Side-chain substitutions in a helical minibinder against a Streptomyces protein

The target is an OmpR/PhoB-type domain-containing protein from Streptomyces.

Target sequence: MSTGTAALRLVRLPVAAGAAGEGVHVDRERRTVHVDGTELDVTYLEFELLAHFVERPHRVHTREQLVARVWGYGQHVGDGRTVDVHVARLRRKLGPRHRSRIVTVRRVGYKYVP

Starting binder sequence: QPNSEEDEIDERFEELAEEALDIFDAIKRRAKKKKKKKSKKERDREENEMLDQLAIPIAKKLKEELKNQ

This is the structural model for those sequences.
Amino acid sequence: MSTGTAALRLVRLPVAAGAAGEGVHVDRERRTVHVDGTELDVTYLEFELLAHFVERPHRVHTREQLVARVWGYGQHVGDGRTVDVHVARLRRKLGPRHRSRIVTVRRVGYKYVP
Amino acid sequence: QPNSEEDEIDERFEELAEEALDIFDAIKRRAKKKKKKKSKKERDREENEMLDQLAIPIAKKLKEELKNQ
Repeated sequence: MSTGTAALRLVRLPVAAGAAGEGVHVDRERRTVHVDGTELDVTYLEFELLAHFVERPHRVHTREQLVARVWGYGQHVGDGRTVDVHVARLRRKLGPRHRSRIVTVRRVGYKYVP
Repeated sequence: QPNSEEDEIDERFEELAEEALDIFDAIKRRAKKKKKKKSKKERDREENEMLDQLAIPIAKKLKEELKNQ
């Protein structure tokens, strides 16, 4: 059993660069979200909403676009304000360091600033 | 401009949503103490449905506040 090998494996983790683990990271293949290196417990819908934002930085999304793209058919029959509640919930899960990455664009919707 | 009146509607909705989410999360935390054998998929669906339902009373309360101006 090699002690040196174990130490090298710790250094080889992507987060071994320390700063590389900071921020919000979405992995569509694994369907995981990591915030500052810690995996976040998200619902399927929260995952899709956050992934949609992270993949399209700086782009302004209307509430209607988010309903259509994230909720899909049938789920957008109700009030468009449903998006606002889910964004608020997602912001809570991102935590105080990263909640400001999801930016409210007044009277239009939301954008994401990495 | 720190307090534009043009921003009041979205900011007020967010405030009301935060208050509702405080209650929602407390209820969820108490439900976790009970023995639950539902799958994650089923729990996520129920959670999303409850969050969708929260938007209704929040929007109603905001509309009432705007009428009182």

All structures and binding outcomes described here come from computational prediction, not from measurement.

The first step is Glu47→Asn, in the binder's second helix. The glutamate lies against the target's Thr43 and forms a salt bridge with its Arg89, although it is also near the like-charged Glu46. The variant ranks worse, and the starting design remains the baseline. Asn47 cannot be placed reliably; being shorter and neutral, it probably fails to replace the pairing with Arg89.

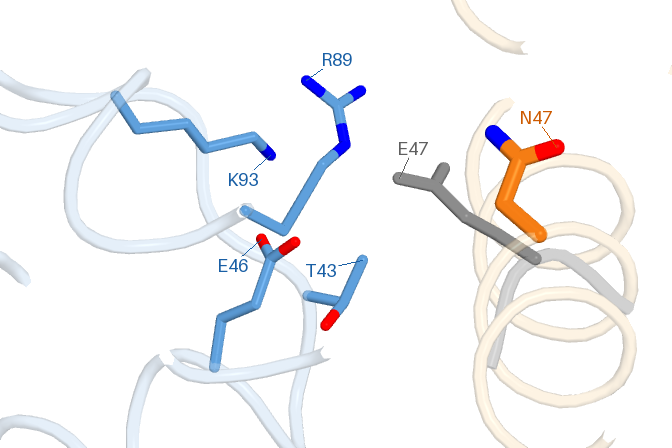
Glu47→Asn near Thr43, Glu46, Arg89 and Lys93, with the old side chain gray, the new one orange and target residues blue. Throughout, dashed lines are the polar contacts of just the one model drawn; the text goes by what most predictions agree on, which may be fewer bonds.

A turn earlier, the binder's Asp44 also rests on target Thr43. Asp44→Glu comes out behind in the prediction and is dropped. The glutamate still touches Thr43, but binder Lys40 loses its hydrogen bond to the backbone of target Val42. The charge is unchanged, so the extra length may be what disturbs the local fit.

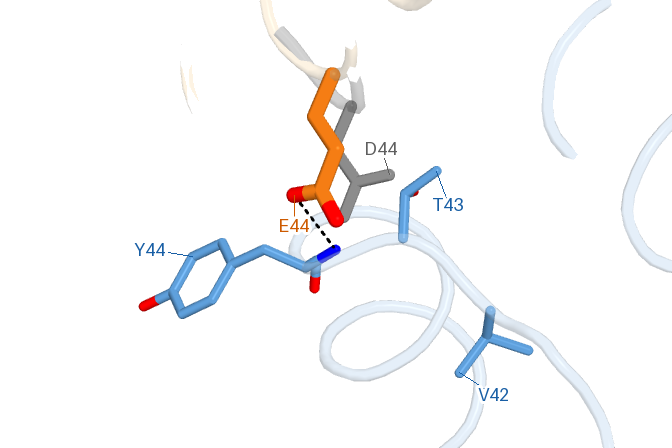
Asp44→Glu beside target Val42, Thr43 and Tyr44.

Glu18→Leu, Asp44→Pro and Asp52→Ser are made together. Glu18, in the first helix, pairs with the target's Arg92 and Arg99, while Asp44 meets Thr43 and Asp52 hydrogen-bonds to His86. The modelled interface deteriorates sharply, and the baseline stays. No dependable binding geometry emerges. Removing acids opposite a basic surface and putting proline in a helix are both plausible causes.

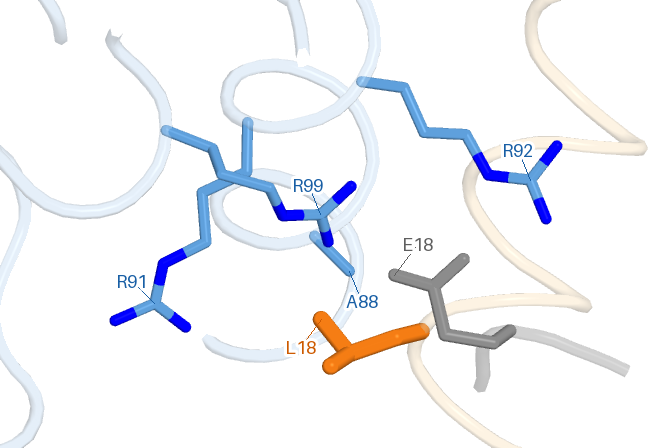
Glu18→Leu, with the variant overlaid on the earlier pose, near target Ala88, Arg91, Arg92 and Arg99.

Asn3→Lys alters the binder's N-terminal loop, where the asparagine has no lasting target contact. This design ranks better and becomes the baseline. Lys3 only grazes target Arg106, but binder Ser4, Lys32 and Asp52 gain polar contacts with target Arg107, Asp41 and Trp71, respectively, while binder Asp10 lets go of Arg63 and Arg107. Any benefit seems indirect, perhaps a small shift in how the binder sits.

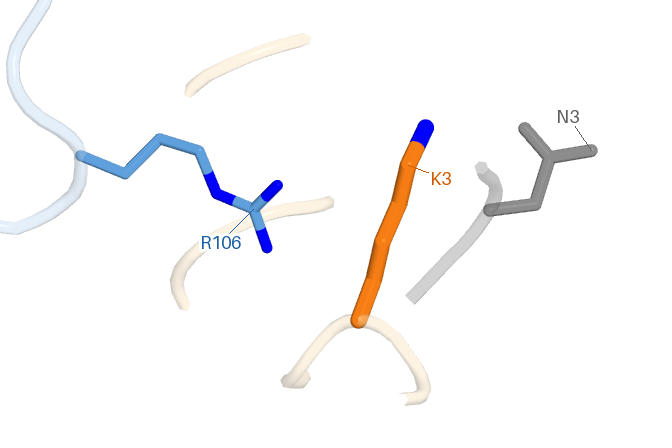
Asn3→Lys near target Arg106, with the old binder overlaid on the new pose.

The next step combines Phe13→Glu and Glu47→Phe. Phe13 lies across the target's Arg81, Asp84 and Val85, and Glu47 bridges to Arg89. The pair falls far behind in the prediction and is discarded. Neither new residue has a well-defined position. Putting charge on a packing site and a ring on a salt-bridge site probably mismatches both, though their shares cannot be separated.

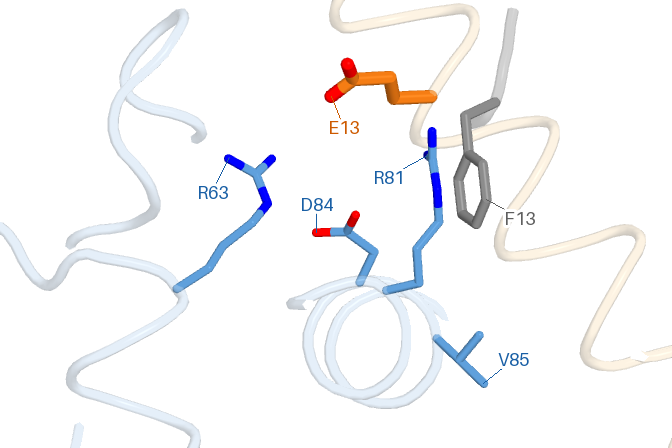
Phe13→Glu with target Arg63, Arg81, Asp84 and Val85.

Asp52→His replaces a second-helix residue that now hydrogen-bonds to the target's Trp71 and His86 and contacts Thr82. It ranks far worse, so the aspartate stays. The histidine leans on target Val77 and makes none of the former hydrogen bonds. In this setting, the added packing apparently does not make up for them.

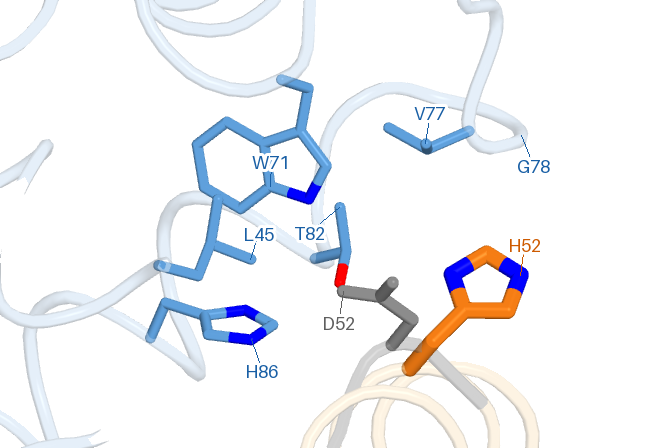
Asp52→His among target Leu45, Trp71, Val77, Gly78, Thr82 and His86.

Asp25→Glu, Arg29→Ala and Asn48→Glu follow as a group. Asp25 pairs with target Arg89 and Arg92, Arg29 has no regular partner, and Asn48 hydrogen-bonds to Thr43 and touches Leu45. The modelled interface improves, and all three are carried forward. Glu25 keeps the Arg89 bridge alone, and Ala29 stays clear of the target. Glu48 retains the old contacts and adds hydrogen bonds to the backbone of target Tyr44 and Leu45. Carboxylates suit the free amide groups at the start of a helix, which makes this an attractive explanation, although Glu48 is not tested alone.

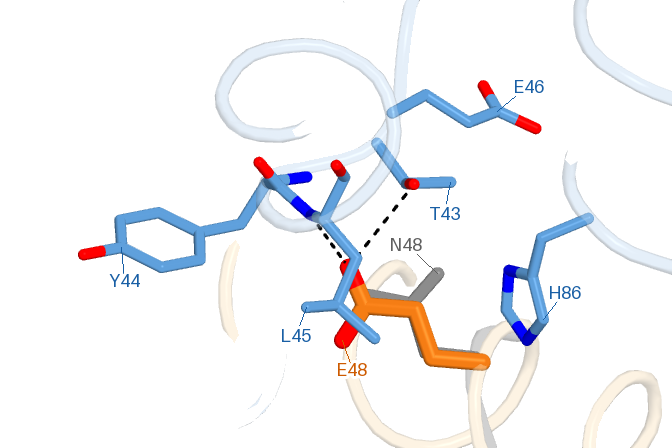
Asn48→Glu beside target Thr43, Tyr44, Leu45, Glu46 and His86.

Farther along the second helix, Ala59→Asn changes a residue with no steady hold on the target. The variant comes out ahead in the prediction and is the new baseline. Asn59 hydrogen-bonds to target Asp79, and the backbone of binder Asp52 gains a bond to Thr82. The amide probably helps by reaching a polar partner that a methyl group cannot use.

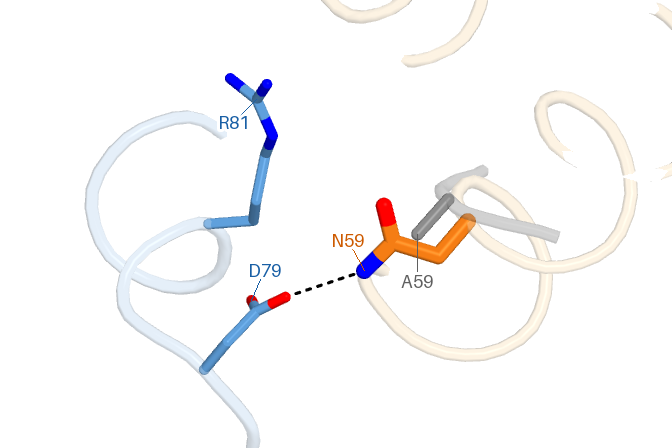
Ala59→Asn near target Asp79 and Arg81.

The binder's Phe24 only brushes target Arg89 at this point. With Phe24→Leu the design ranks worse, and phenylalanine is retained. Leu24 has no stable target contact. So light a touch hardly explains the result; the ring may also support the binder's own fold.

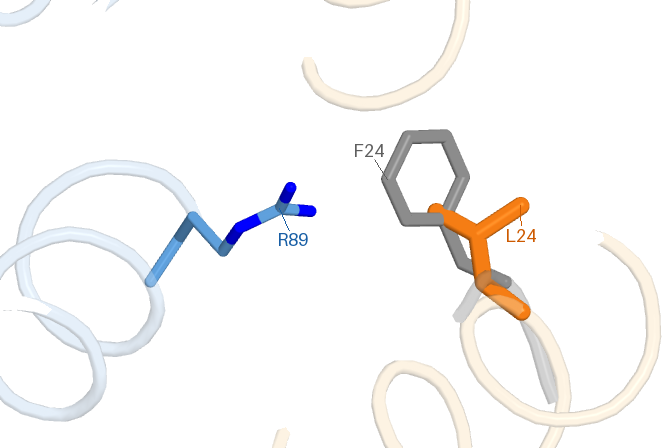
Phe24→Leu opposite target Arg89.

Phe13→Val, Glu25→Leu and Glu47→Arg then change the ring that covers target Arg81, Asp84 and Val85, along with the acids that pair with Arg89. The modelled interface deteriorates severely, and none is kept. The prediction finds no convincing arrangement for the complex. Valine offers less packing surface, and Arg89 would face a positive charge in place of its acidic partners, so either change could contribute.

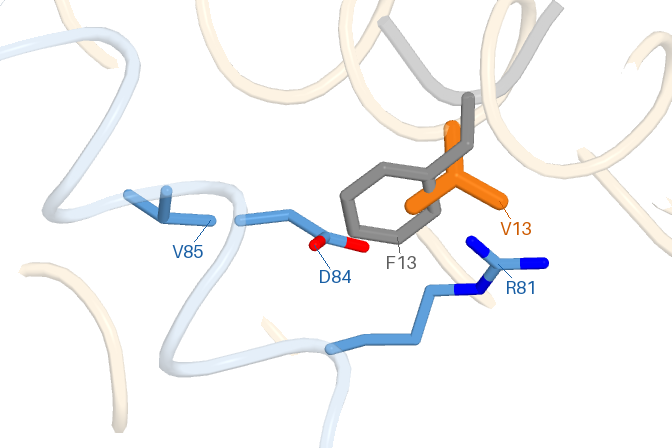
Phe13→Val, with the variant overlaid on the earlier pose, against target Arg81, Asp84 and Val85.

Another first-helix combination is Asp10→His, Glu25→Trp and Lys28→Ser. Asp10 and Glu25 form salt bridges with target Arg81 and Arg89, respectively, and Lys28 sits near the like charge of Arg89. The design ranks far worse and is set aside. His10 hydrogen-bonds to Arg81, Trp25 lies against Arg89, and Ser28 is out of contact. Neutral contacts seem poor replacements for the salt bridges, even with the repulsion from Lys28 removed.

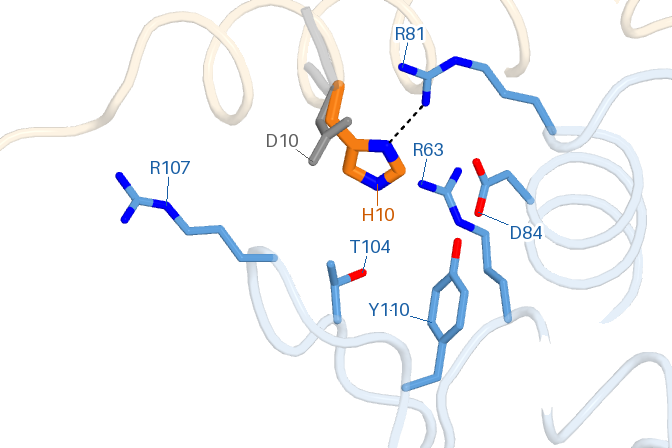
Asp10→His amid target Arg63, Arg81, Asp84, Thr104, Arg107 and Tyr110.

The following step makes Asp7→Arg, Asp10→Gln and Ile58→Val. Asp7 pairs with the target's Arg106 and Arg107, Asp10 pairs with Arg81, and Ile58 just reaches Val85. The result is behind in the prediction, leaving the baseline unchanged. Arg7 and Val58 do not engage the target, whereas Gln10 hydrogen-bonds to its Arg63, Arg81 and Tyr110. The lost charge pairing probably outweighs these new bonds.

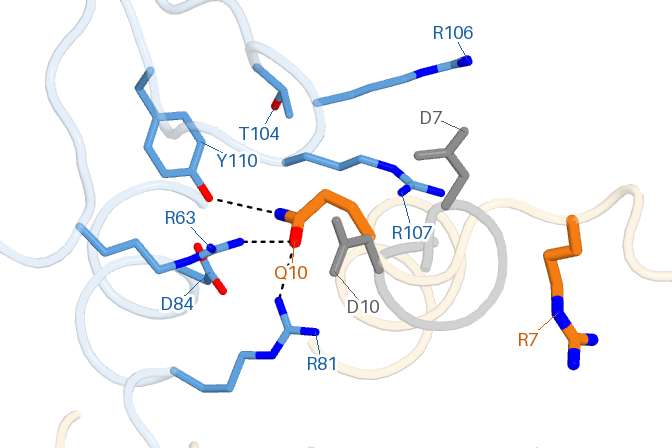
Asp10→Gln and Asp7→Arg with target Arg63, Arg81, Asp84, Thr104, Arg106, Arg107 and Tyr110.

Lys63→Ala, late in the second helix, removes a side chain that has no consistent target contact. It ranks better and joins the baseline. Ala63 is equally detached, and the contacts offer no explanation. Alanine's preference for helices, or less positive charge facing a basic target, might be responsible.

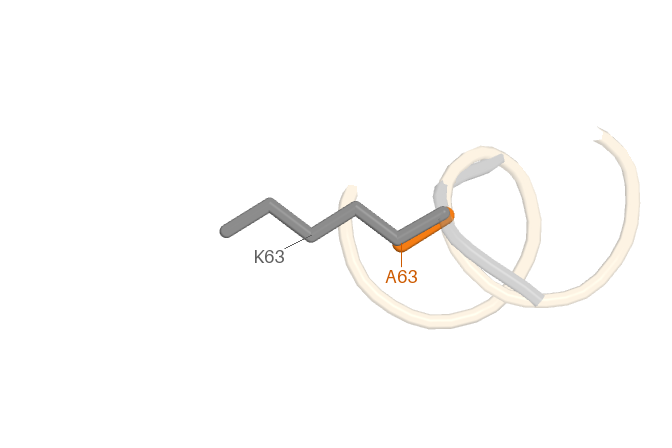
Lys63→Ala, with no target residue close enough to be drawn.

Asp52→His is now made on this baseline, where the aspartate still engages target Trp71, Thr82 and His86. The modelled interface deteriorates, and the substitution is not adopted. His52 hydrogen-bonds to Thr82 but not to Trp71 or His86, and binder Asp7 and Lys40 lose salt bridges to target Arg106 and Asp41. The larger ring may alter the seating of the whole binder.

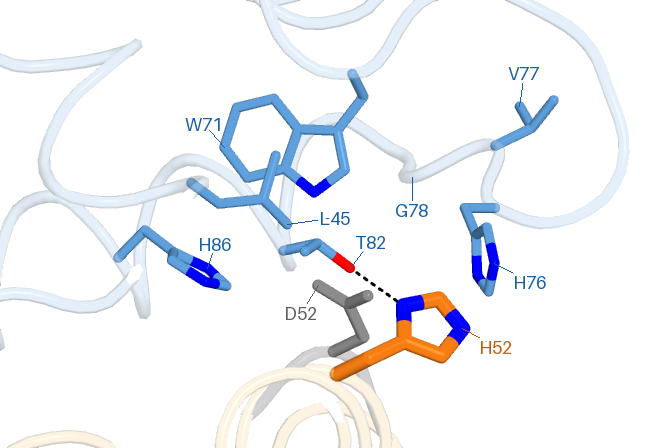
Asp52→His surrounded by target Leu45, Trp71, His76, Val77, Gly78, Thr82 and His86.

In the first helix, Asp22→Pro replaces a salt-bridge partner of target Arg92. The variant ranks worse and is left behind. Pro22 merely rests against Arg92, and the backbone of binder Glu18 loses its hydrogen bond to that arginine. Proline lacks both the charge and the amide hydrogen that would normally bond to residue 18, so local distortion is likely.

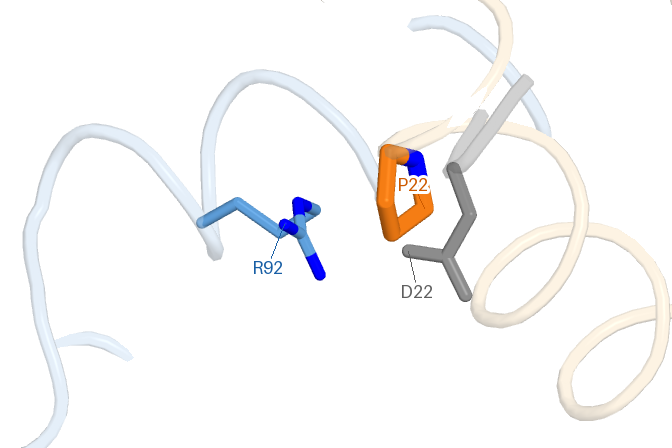
Asp22→Pro next to target Arg92.

Glu18→Tyr, Asp22→Gln and Asp44→Tyr together replace the acids paired with target Arg92 and the residue resting on Thr43. This combination comes out behind in the prediction and is not retained. Tyr18 contacts target Ala88, and Gln22 scarcely reaches Arg92. The binder's new Tyr44 spreads over target residues 41 to 44, while binder Lys40 loses its grip on Asp41 and Val42. The added aromatic contact apparently cannot offset the lost polar pairings.

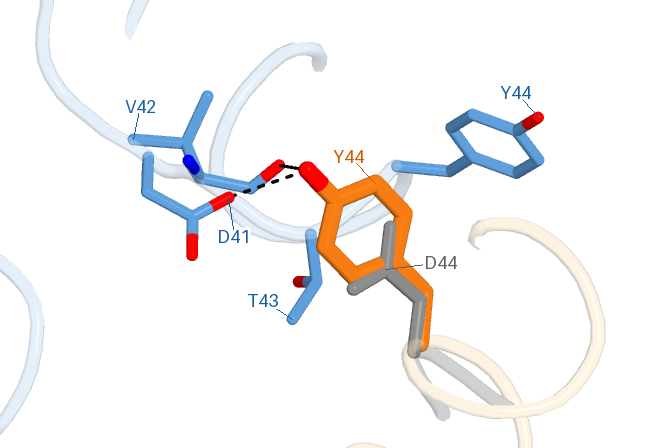
Binder Asp44→Tyr against target Asp41, Val42, Thr43 and Tyr44.

Lys40→Gln changes the second-helix lysine that pairs with target Asp41 and hydrogen-bonds to the Val42 backbone. The modelled interface deteriorates, so lysine remains. Gln40 makes neither contact, suggesting that this loop of the target is better served by a long, positively charged donor.

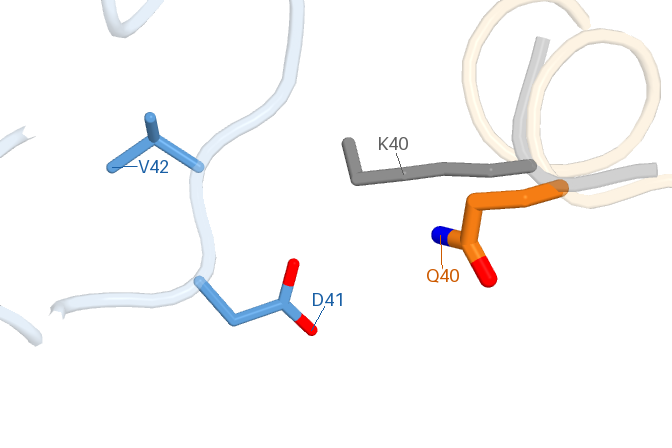
Lys40→Gln near target Asp41 and Val42.

Asp52→His is next combined with Pro57→Lys. The aspartate holds target Trp71, Thr82 and His86, while the proline, inside the second helix, has no persistent target contact. The pair ranks better and becomes the baseline. His52 now packs against target Val77 and Thr82 and hydrogen-bonds to the latter, and binder Glu48 gains a bond to target His76. Lys57 stays off the interface. Since histidine alone ranks worse on the same baseline, the gain depends on changing position 57. Removing proline may relax the helix enough to seat the ring, or may help in its own right.

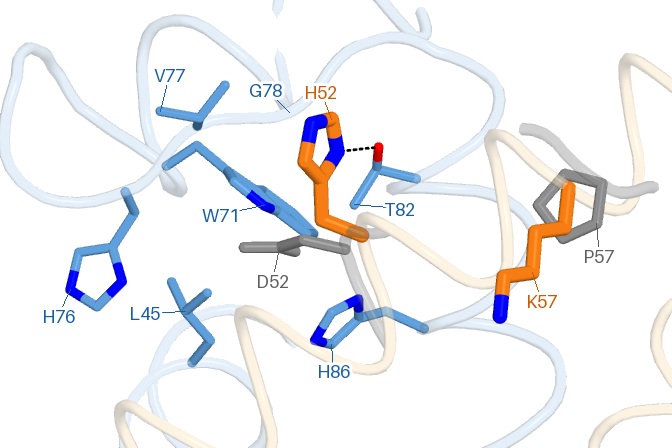
Asp52→His and Pro57→Lys, with target Leu45, Trp71, His76, Val77, Gly78, Thr82 and His86.

Glu14→Arg, Glu25→Arg and Glu48→Ser affect both helices. Glu14 lightly touches target Arg91, Glu25 pairs with Arg89, and Glu48 hydrogen-bonds to Thr43, His76 and the backbone of Tyr44 and Leu45. The variant lands far behind in the prediction and is discarded. Its placement on the target is uncertain. The new arginines would probably be repelled, and serine is likely too short to span the Glu48 site.

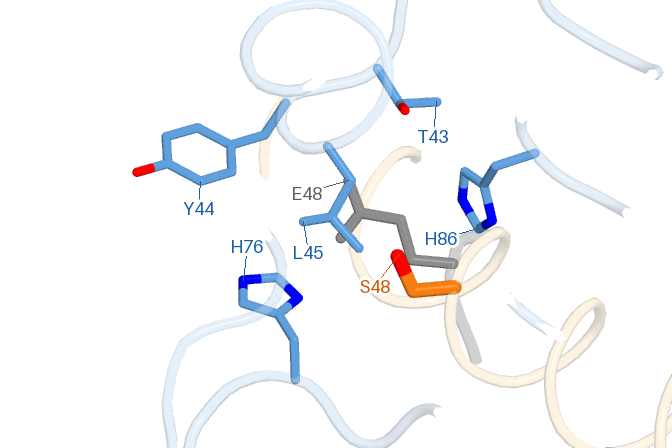
Glu48→Ser, with the variant overlaid on the earlier pose, near target Thr43, Tyr44, Leu45, His76 and His86.

The best design overall therefore carries Asn3→Lys, Asp25→Glu, Arg29→Ala, Asn48→Glu, Asp52→His, Pro57→Lys, Ala59→Asn and Lys63→Ala. It ranks far better than the start, and its interface is predicted with confidence.

Final binder sequence: QPKSEEDEIDERFEELAEEALDIFEAIKARAKKKKKKKSKKERDREEEEMLHQLAIKINKKLAEELKNQ

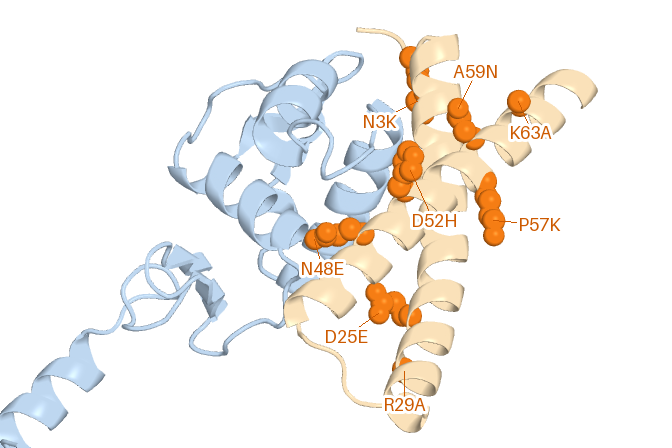
The whole final complex, with the target pale blue, the binder pale orange and side chains that differ from the start as orange spheres.

The predictions favor a binder that answers this target's arginines with acids: Asp7 for Arg106 and Arg107, Asp10 for Arg81, Glu18 and Asp22 for Arg92, and Glu25 and Glu47 for Arg89. These flank a nonpolar center, where binder Phe13, Leu21, Leu51 and Ala55 cover the target helix from Arg81 to Arg92; of those, only Phe13 is varied, and never alone. Around target Val42 to Leu45, the preferred binder residues are a lysine donor at 40, a short acid at 44 and a glutamate at 48 that reaches the backbone. Histidine at binder position 52 is favored only with Pro57 replaced. Phenylalanine is preferred at 24 and asparagine at 59, although the latter's bond to target Asp79 is not a steady feature of the final model. The predictions disfavor neutralizing or reversing the acids that face arginines, trading salt bridges for bulk, and placing proline within a helix.